A minibinder on the helical face of a DUF6673 protein

The surface that this binder covers belongs to a DUF6673 domain-containing protein and is built mostly from helices. Leucine and methionine side chains form a nonpolar patch, with acidic residues and a histidine along one edge and a proline-rich loop to another side. The binder is a helical chain of 63 residues.

Target sequence: MAQPLSCGGGFMRPTEQCRGSTGGPHTRKEDIVMLTVLGKEIDFDVTSPADMQRYLDAEAAMQRAAASLPPDPNPAAMATMEGLRAYQDYLAAQCKLLTDFIDTAFGDGTCNALLGPKTSLSTLLDVMEALHDAISSQGVQYAQRFAAYKPNRATRRKAAK

Starting binder sequence: QNISPMFILVIKAKFKLYLLKYLAKGEDPYDLMEEFIEKVKERQGFDDEEVEEVRKELYKIIN

In silico complex, binder last:
Amino acid sequence: MAQPLSCGGGFMRPTEQCRGSTGGPHTRKEDIVMLTVLGKEIDFDVTSPADMQRYLDAEAAMQRAAASLPPDPNPAAMATMEGLRAYQDYLAAQCKLLTDFIDTAFGDGTCNALLGPKTSLSTLLDVMEALHDAISSQGVQYAQRFAAYKPNRATRRKAAK
Amino acid sequence: QNISPMFILVIKAKFKLYLLKYLAKGEDPYDLMEEFIEKVKERQGFDDEEVEEVRKELYKIIN
Repeated sequence: MAQPLSCGGGFMRPTEQCRGSTGGPHTRKEDIVMLTVLGKEIDFDVTSPADMQRYLDAEAAMQRAAASLPPDPNPAAMATMEGLRAYQDYLAAQCKLLTDFIDTAFGDGTCNALLGPKTSLSTLLDVMEALHDAISSQGVQYAQRFAAYKPNRATRRKAAK
Repeated sequence: QNISPMFILVIKAKFKLYLLKYLAKGEDPYDLMEEFIEKVKERQGFDDEEVEEVRKELYKIIN
């Protein structure tokens, strides 16, 4: 019935969609809210308390882990092997931070499903931006519905300016 | 703060890579910052308050 046991590949495009629809495999609920990112669908709904809790917990964990990042790369130091190794350490730490966030917030294996096995900081940052945009778009849609009952422009970003 | 902390982190990390890419060409970091901010503003549809929030965070990176 629902997401019974948390099993299930519900986070990225599951191929097997028969999830207890009665009488057969009409497998999709109409109007199921999904994020579309890089052509992939992620099961995430900003109005779901469980989804939002998972997202917010992941963000808090990422902010805590960010406090332990290596120093920012120094372009002048990059002329040395020591500086290049520090740069590599920075890249690895940043990639881990972002990969951990993505997989915590959206489910194990999400980052690999979006990008495949090779990671790069530049690509992960683009993915983070795409995820942010998709979630914000969902949130704006619901905020606009609520703003229709409050004629205050403070809740609409583009209209205020 | 009008921009989520997660996205501020992303913007800052992107800017650091942008600087690494272009500073070696002798470009002024403050000009690069303003160019980067314009790209972010256009892509995200940020208003003036959000742009200023980003500018403050990126300025810390240059200084």

All structures here are computed, and whether a change raises or lowers binding is a prediction that no experiment has checked.

In the starting model, the binder's first helix runs across the target from Glu59 and Gln63 to the loop around Asp72. Its second helix reaches the acidic edge at Glu129 and Asp133. Each candidate is made from, and compared with, the best design so far, called the reference. The changed residues are always the binder's.

1. Changing phenylalanine 7 to alanine and alanine 13 to valine reduces predicted binding. In the first helix, Phe7 lies against target Glu129 and His132, whereas alanine reaches only His132. Val13 adds target Gln94 and Leu121 to its contact with Leu125. Binder Ser4 gains a hydrogen bond to His132, but binder Leu9 leaves target Leu97 and binder Gln44 loses its bond to Asp133. The new contacts apparently do not cover the losses.

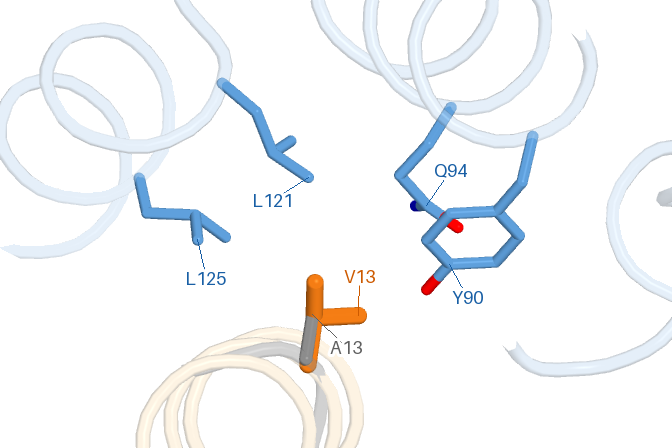
Alanine 13 to valine beside target Tyr90, Gln94, Leu121 and Leu125, with the old side chain gray, the new one orange and target residues blue. These views use one predicted model apiece and draw its polar contacts as dashes; the discussion ignores those that don't recur across predictions.

2. With valine 10 changed to alanine, the candidate is expected to be a much weaker binder. Val10, in the first helix, rests on target Leu125 and Met128, and without it the model finds no reliable placement for the binder. The branched side chain probably fills a nonpolar space that a lone methyl group cannot.

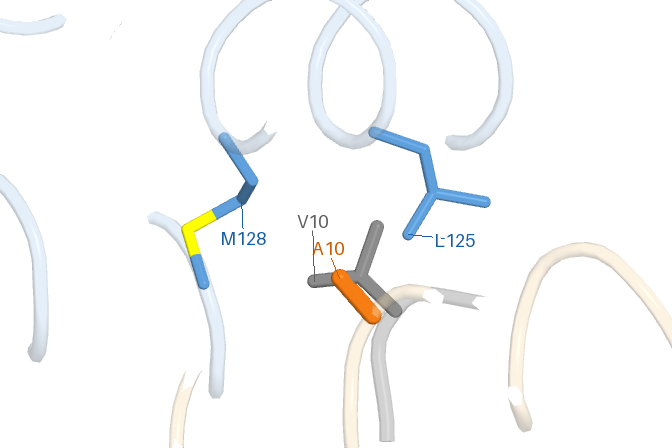
Valine 10 to alanine, with target Leu125 and Met128.

3. Alanine 13 to glycine, together with glutamate 27 to methionine, improves predicted binding. Ala13 sits against target Leu125, which glycine only grazes. Position 27, in a loop, has no lasting target contact in either form, and binder Glu50 loses its salt bridge to target Arg157. Removing the methyl group might let the helix settle more comfortably, but the contacts show no clear gain and neither change is tested alone. This candidate becomes the reference.

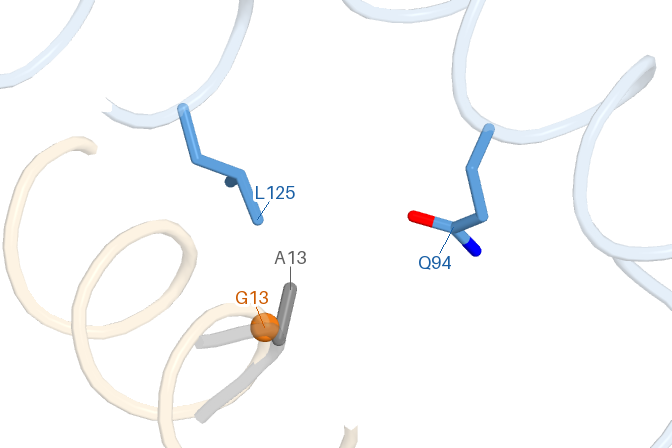
Alanine 13 to glycine, with target Gln94 and Leu125.

4. Valine 10 to phenylalanine and lysine 14 to tryptophan are together expected to hurt binding severely. In the reference, Val10 touches target Met128, while Lys14, a turn further along, lies over Leu125 and Asp126 and forms salt bridges with Asp126 and Glu129. The candidate has no dependable bound arrangement. Crowding by the rings, loss of the positive charge, or both could be responsible.

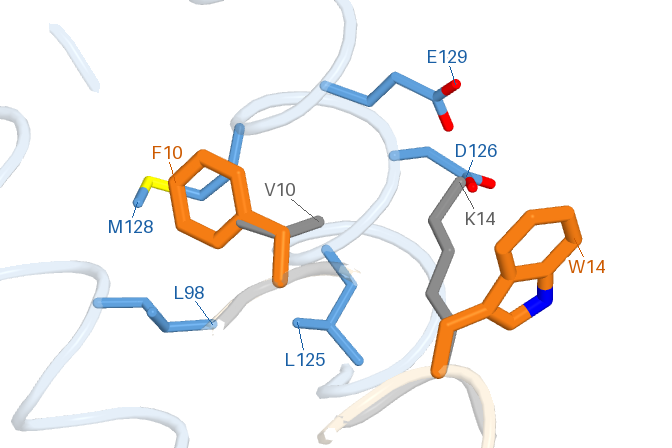
Valine 10 to phenylalanine and lysine 14 to tryptophan, laid onto the reference pose, with target Leu98, Leu125, Asp126, Met128 and Glu129.

5. Changing glutamine 44 to phenylalanine puts the candidate far behind in the prediction. From the second helix, Gln44 hydrogen-bonds to target Glu129 and Asp133. Phenylalanine merely leans on Glu129, and the binder shifts on the target. An amide can donate hydrogen bonds to carboxylates and a phenyl ring cannot, which likely accounts for the loss.

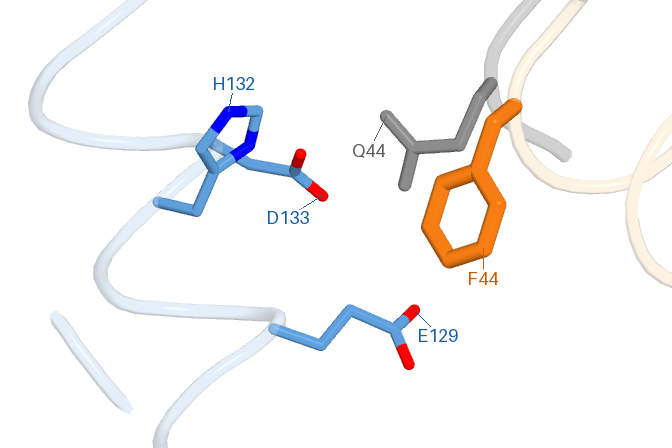
Glutamine 44 to phenylalanine, with target Glu129, His132 and Asp133.

6. Predicted binding is reduced when phenylalanine 7 becomes tyrosine and lysine 16 becomes isoleucine. Tyr7 keeps the ring's contacts and adds a hydrogen bond to target Glu129, while binder Gln44 loses its own bond to that residue. Ile16, in the first helix, trades a salt bridge with target Asp72 for packing against Asp72, Pro73 and Tyr90. Binder Lys12 takes over the bridge, and binder Leu19 and Leu20 gain contacts with target Pro75 and Met78, respectively. However, backbone hydrogen bonds from binder Pro5 and Met6 to target Gln63 and Glu59 disappear. Gains at one end of the helix seem to cost more at the other.

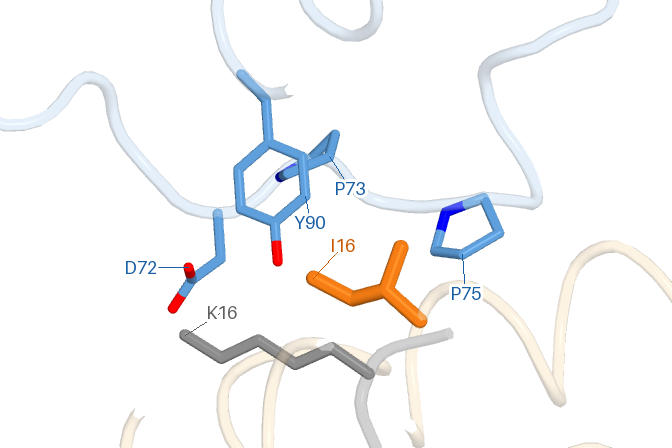
Lysine 16 to isoleucine, with target Asp72, Pro73, Pro75 and Tyr90.

7. Glutamate 50 to histidine is expected to give a weaker binder. In the third helix, neither the reference's glutamate nor the histidine holds a steady contact with the target, so the contacts leave this result unexplained.

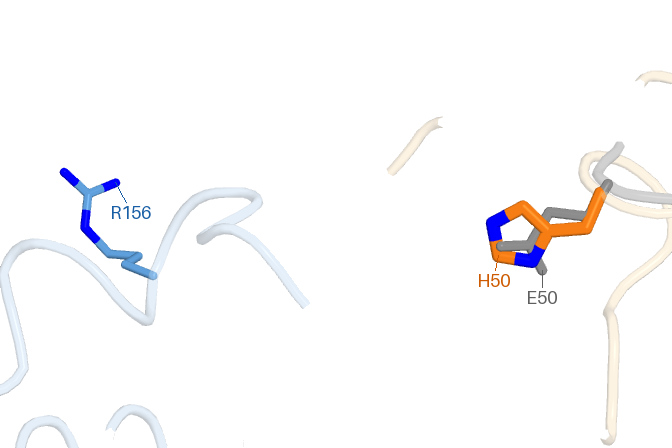
Glutamate 50 to histidine, with target Arg156.

8. Phenylalanine 7 to leucine leaves predicted binding essentially unchanged. Leucine stays against target His132 but no longer reaches Glu129. Meanwhile binder Met6 picks up target Tyr55, and binder Val10 picks up Leu125. A sizeable aliphatic group appears able to stand in for the ring, though with no advantage, and the reference keeps Phe7.

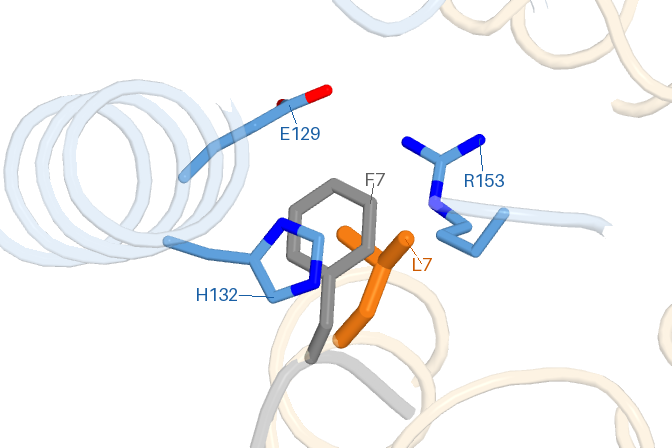
Phenylalanine 7 to leucine, with target Glu129, His132 and Arg153.

9. With leucine 20 and glutamate 50 both changed to lysine, the candidate comes out about level in the prediction. Leu20, late in the first helix, rests on target Pro75, whereas Lys20 lies against Met78 and Tyr87. Lysine's long hydrocarbon stem may supply similar packing. Position 50 still has no steady partner. The two effects could be small or could cancel, and neither change is kept.

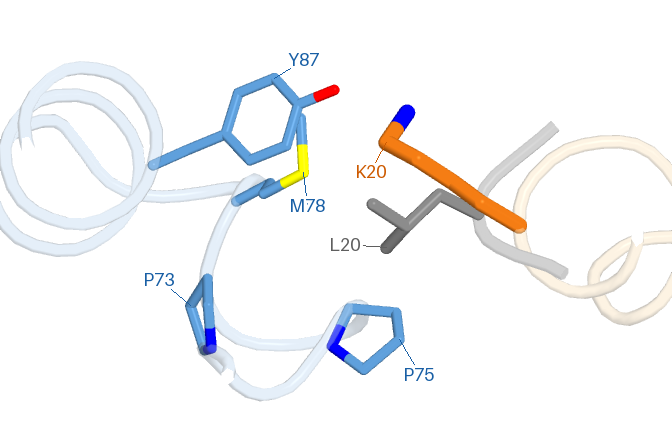
Leucine 20 to lysine, with target Pro73, Pro75, Met78 and Tyr87.

10. Phenylalanine 7 to alanine, this time alone, sharply reduces predicted binding. Alanine loses target Glu129 and scarcely brushes His132. Binder Ser4 again bonds to His132, but the hydrogen bonds from binder Pro5 to target Gln63 and from binder Gln44 to Asp133 are lost. Set beside the leucine result, this suggests that position 7 needs enough bulk to cover His132 and steady the neighboring contacts.

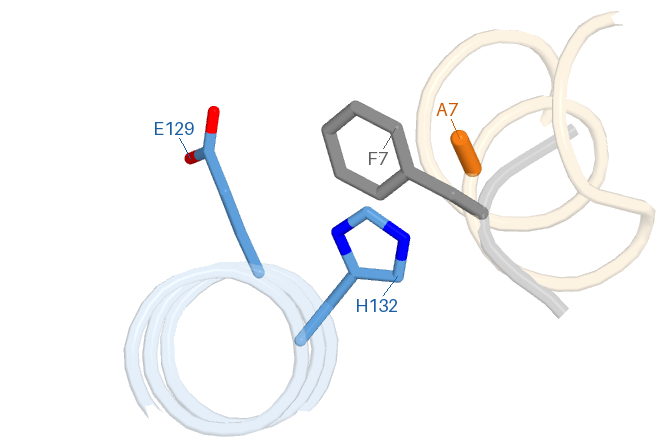
Phenylalanine 7 to alanine, with target Glu129 and His132.

11. Glutamine 44 to histidine is expected to hurt binding. Histidine lies against target Glu129 and hydrogen-bonds to it, but the bond to Asp133 is gone, and binder Met6 loses touch with target Phe101. The predicted penalty is smaller than with phenylalanine, consistent with a polar ring doing part of the amide's job.

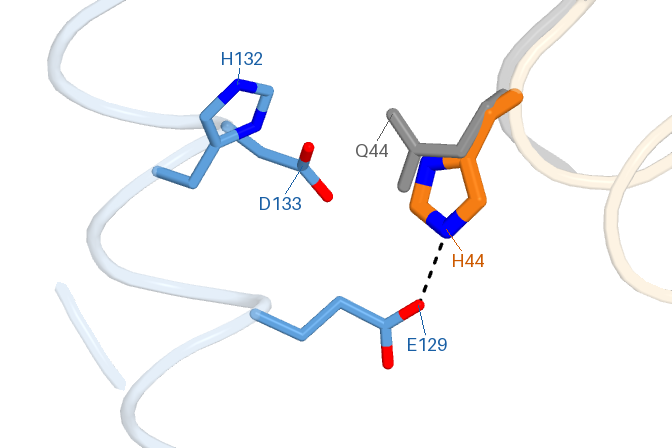
Glutamine 44 to histidine, with target Glu129, His132 and Asp133.

12. Changing lysine 39 to glutamate puts the candidate ahead in the prediction. Neither side chain at this second-helix position makes a lasting contact with the target. Reversing the charge might alter interactions within the binder or longer-range electrostatics, but the contacts offer no explanation. The candidate becomes the reference, carrying Gly13, Met27 and Glu39.

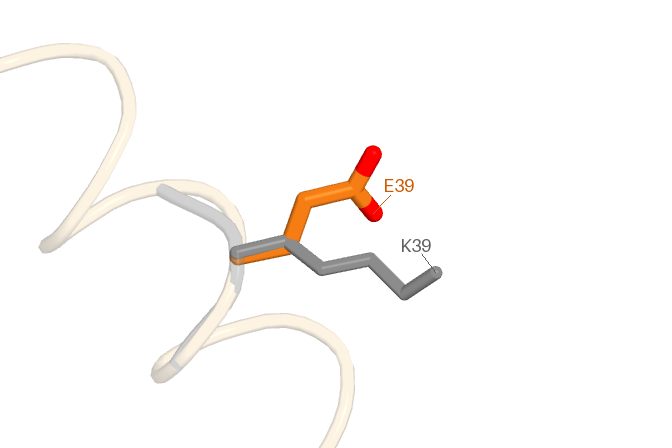
Lysine 39 to glutamate, with no target residue near enough to be drawn.

13. Glutamine 1 to asparagine, combined with glutamine 44 to phenylalanine, is expected to make a far weaker binder. Position 1, at the chain's tip, has no steady target contact either way. Phe44 again replaces the hydrogen bonds to target Glu129 and Asp133 with simple packing on Glu129. Binder Lys14 moves its packing from Asp126 to Glu129, while binder Pro5 and Leu9 leave target Glu59 and Leu97. Since Phe44 alone fared similarly in candidate 5, it is the likely cause.

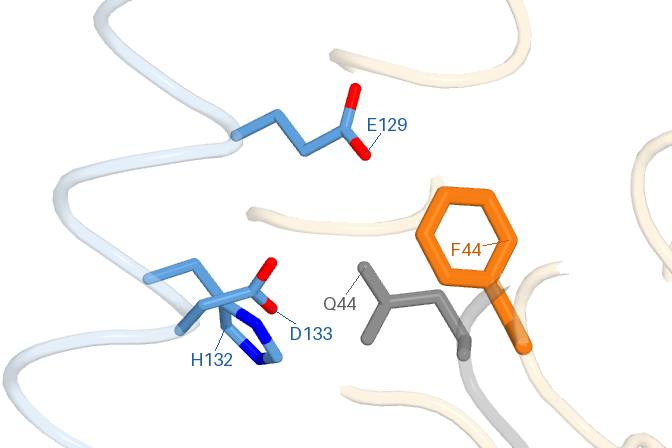
Glutamine 44 to phenylalanine, with target Glu129, His132 and Asp133.

14. Predicted binding is greatly reduced by phenylalanine 7 to tryptophan with leucine 9 to methionine. Trp7 still covers target Glu129 and His132. Met9, in the first helix, keeps target Met62 but exchanges Leu97 for Gln63 and Ala66. The binder changes position, its Pro5 leaving Glu59 and its Lys14 packing on Glu129 instead of Asp126. Either the wider ring or the longer chain might displace the helix.

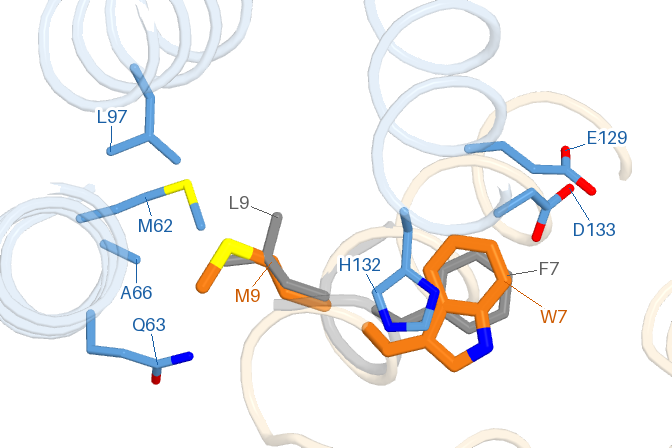
Leucine 9 to methionine and phenylalanine 7 to tryptophan, with target Met62, Gln63, Ala66, Leu97, Glu129, His132 and Asp133.

15. The candidate with phenylalanine 36 changed to methionine comes out behind in the prediction. Neither residue, in the second helix, steadily touches the target, yet the interface rearranges. Binder Met6 and Val10 gain target Tyr55 and Leu125, while binder Leu9 and Arg43 stop packing against Leu97 and Glu129. Phe36 may help hold the binder's own helices in register.

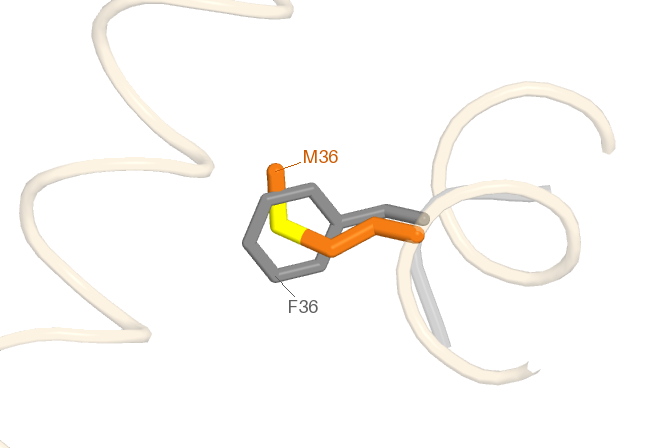
Phenylalanine 36 to methionine, with no target residue near enough to be drawn.

16. Phenylalanine 7 to valine and leucine 17 to alanine are expected to hurt binding badly. In the reference, Phe7 covers target Glu129 and His132, and Leu17, further along the same helix, rests on Leu121 and Ser122. With both shortened, the model cannot place the binder with confidence. Lost nonpolar packing is a plausible reason, although the share due to each change is unknown.

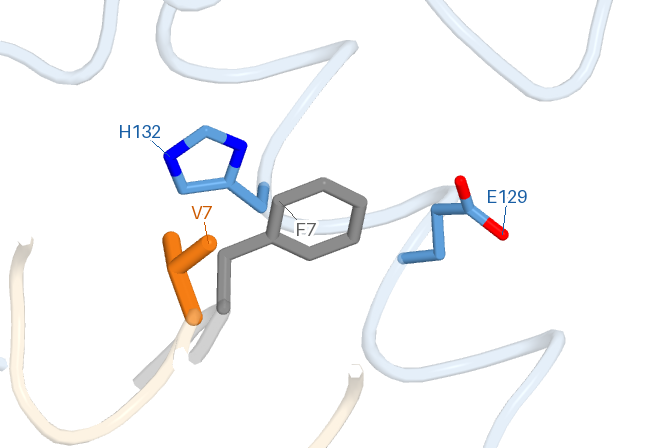
Phenylalanine 7 to valine, with target Glu129 and His132.

The best design overall is candidate 12, which combines alanine 13 to glycine, glutamate 27 to methionine and lysine 39 to glutamate. Its predicted binding is much improved over the start, and its interface is modelled with confidence.

Final binder sequence: QNISPMFILVIKGKFKLYLLKYLAKGMDPYDLMEEFIEEVKERQGFDDEEVEEVRKELYKIIN

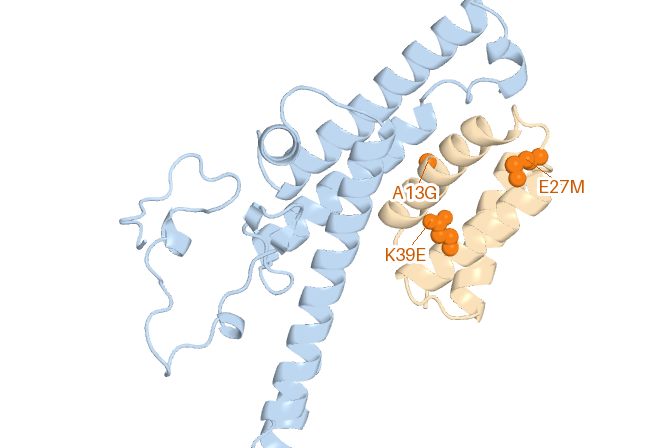
The final complex, with the target pale blue, the binder pale orange and the side chains that differ from the start as orange spheres.

For this target, the predictions favor a helix that lays nonpolar side chains along the hydrophobic patch. Binder Met6 meets target Met62, Phe101 and Met128, Leu9 meets Met62 and Leu97, Val10 meets Met128, and Leu17 meets Leu121. Position 7 does best with phenylalanine or leucine over target His132. The best design has glycine at 13, although that change was never isolated. At the ends of this stretch, the backbone of binder Pro5 and Met6 bonds to target Gln63 and Glu59, and Leu20 rests on Pro75 and Tyr87.

At the acidic edges, the predictions favor hydrogen-bond donors and positive charges: binder Gln44 for target Glu129 and Asp133, Arg43 for Glu129, Lys14 for Asp126 and Glu129, and Lys16 for Asp72. Of these, only Gln44 was varied alone. Away from the interface, they prefer glutamate to lysine at 39, phenylalanine to methionine at 36, and glutamate to histidine at 50. They argue against alanine at 7 or 10, against phenylalanine or histidine at 44, and against the paired enlargements tried at 10 and 14 or at 7 and 9.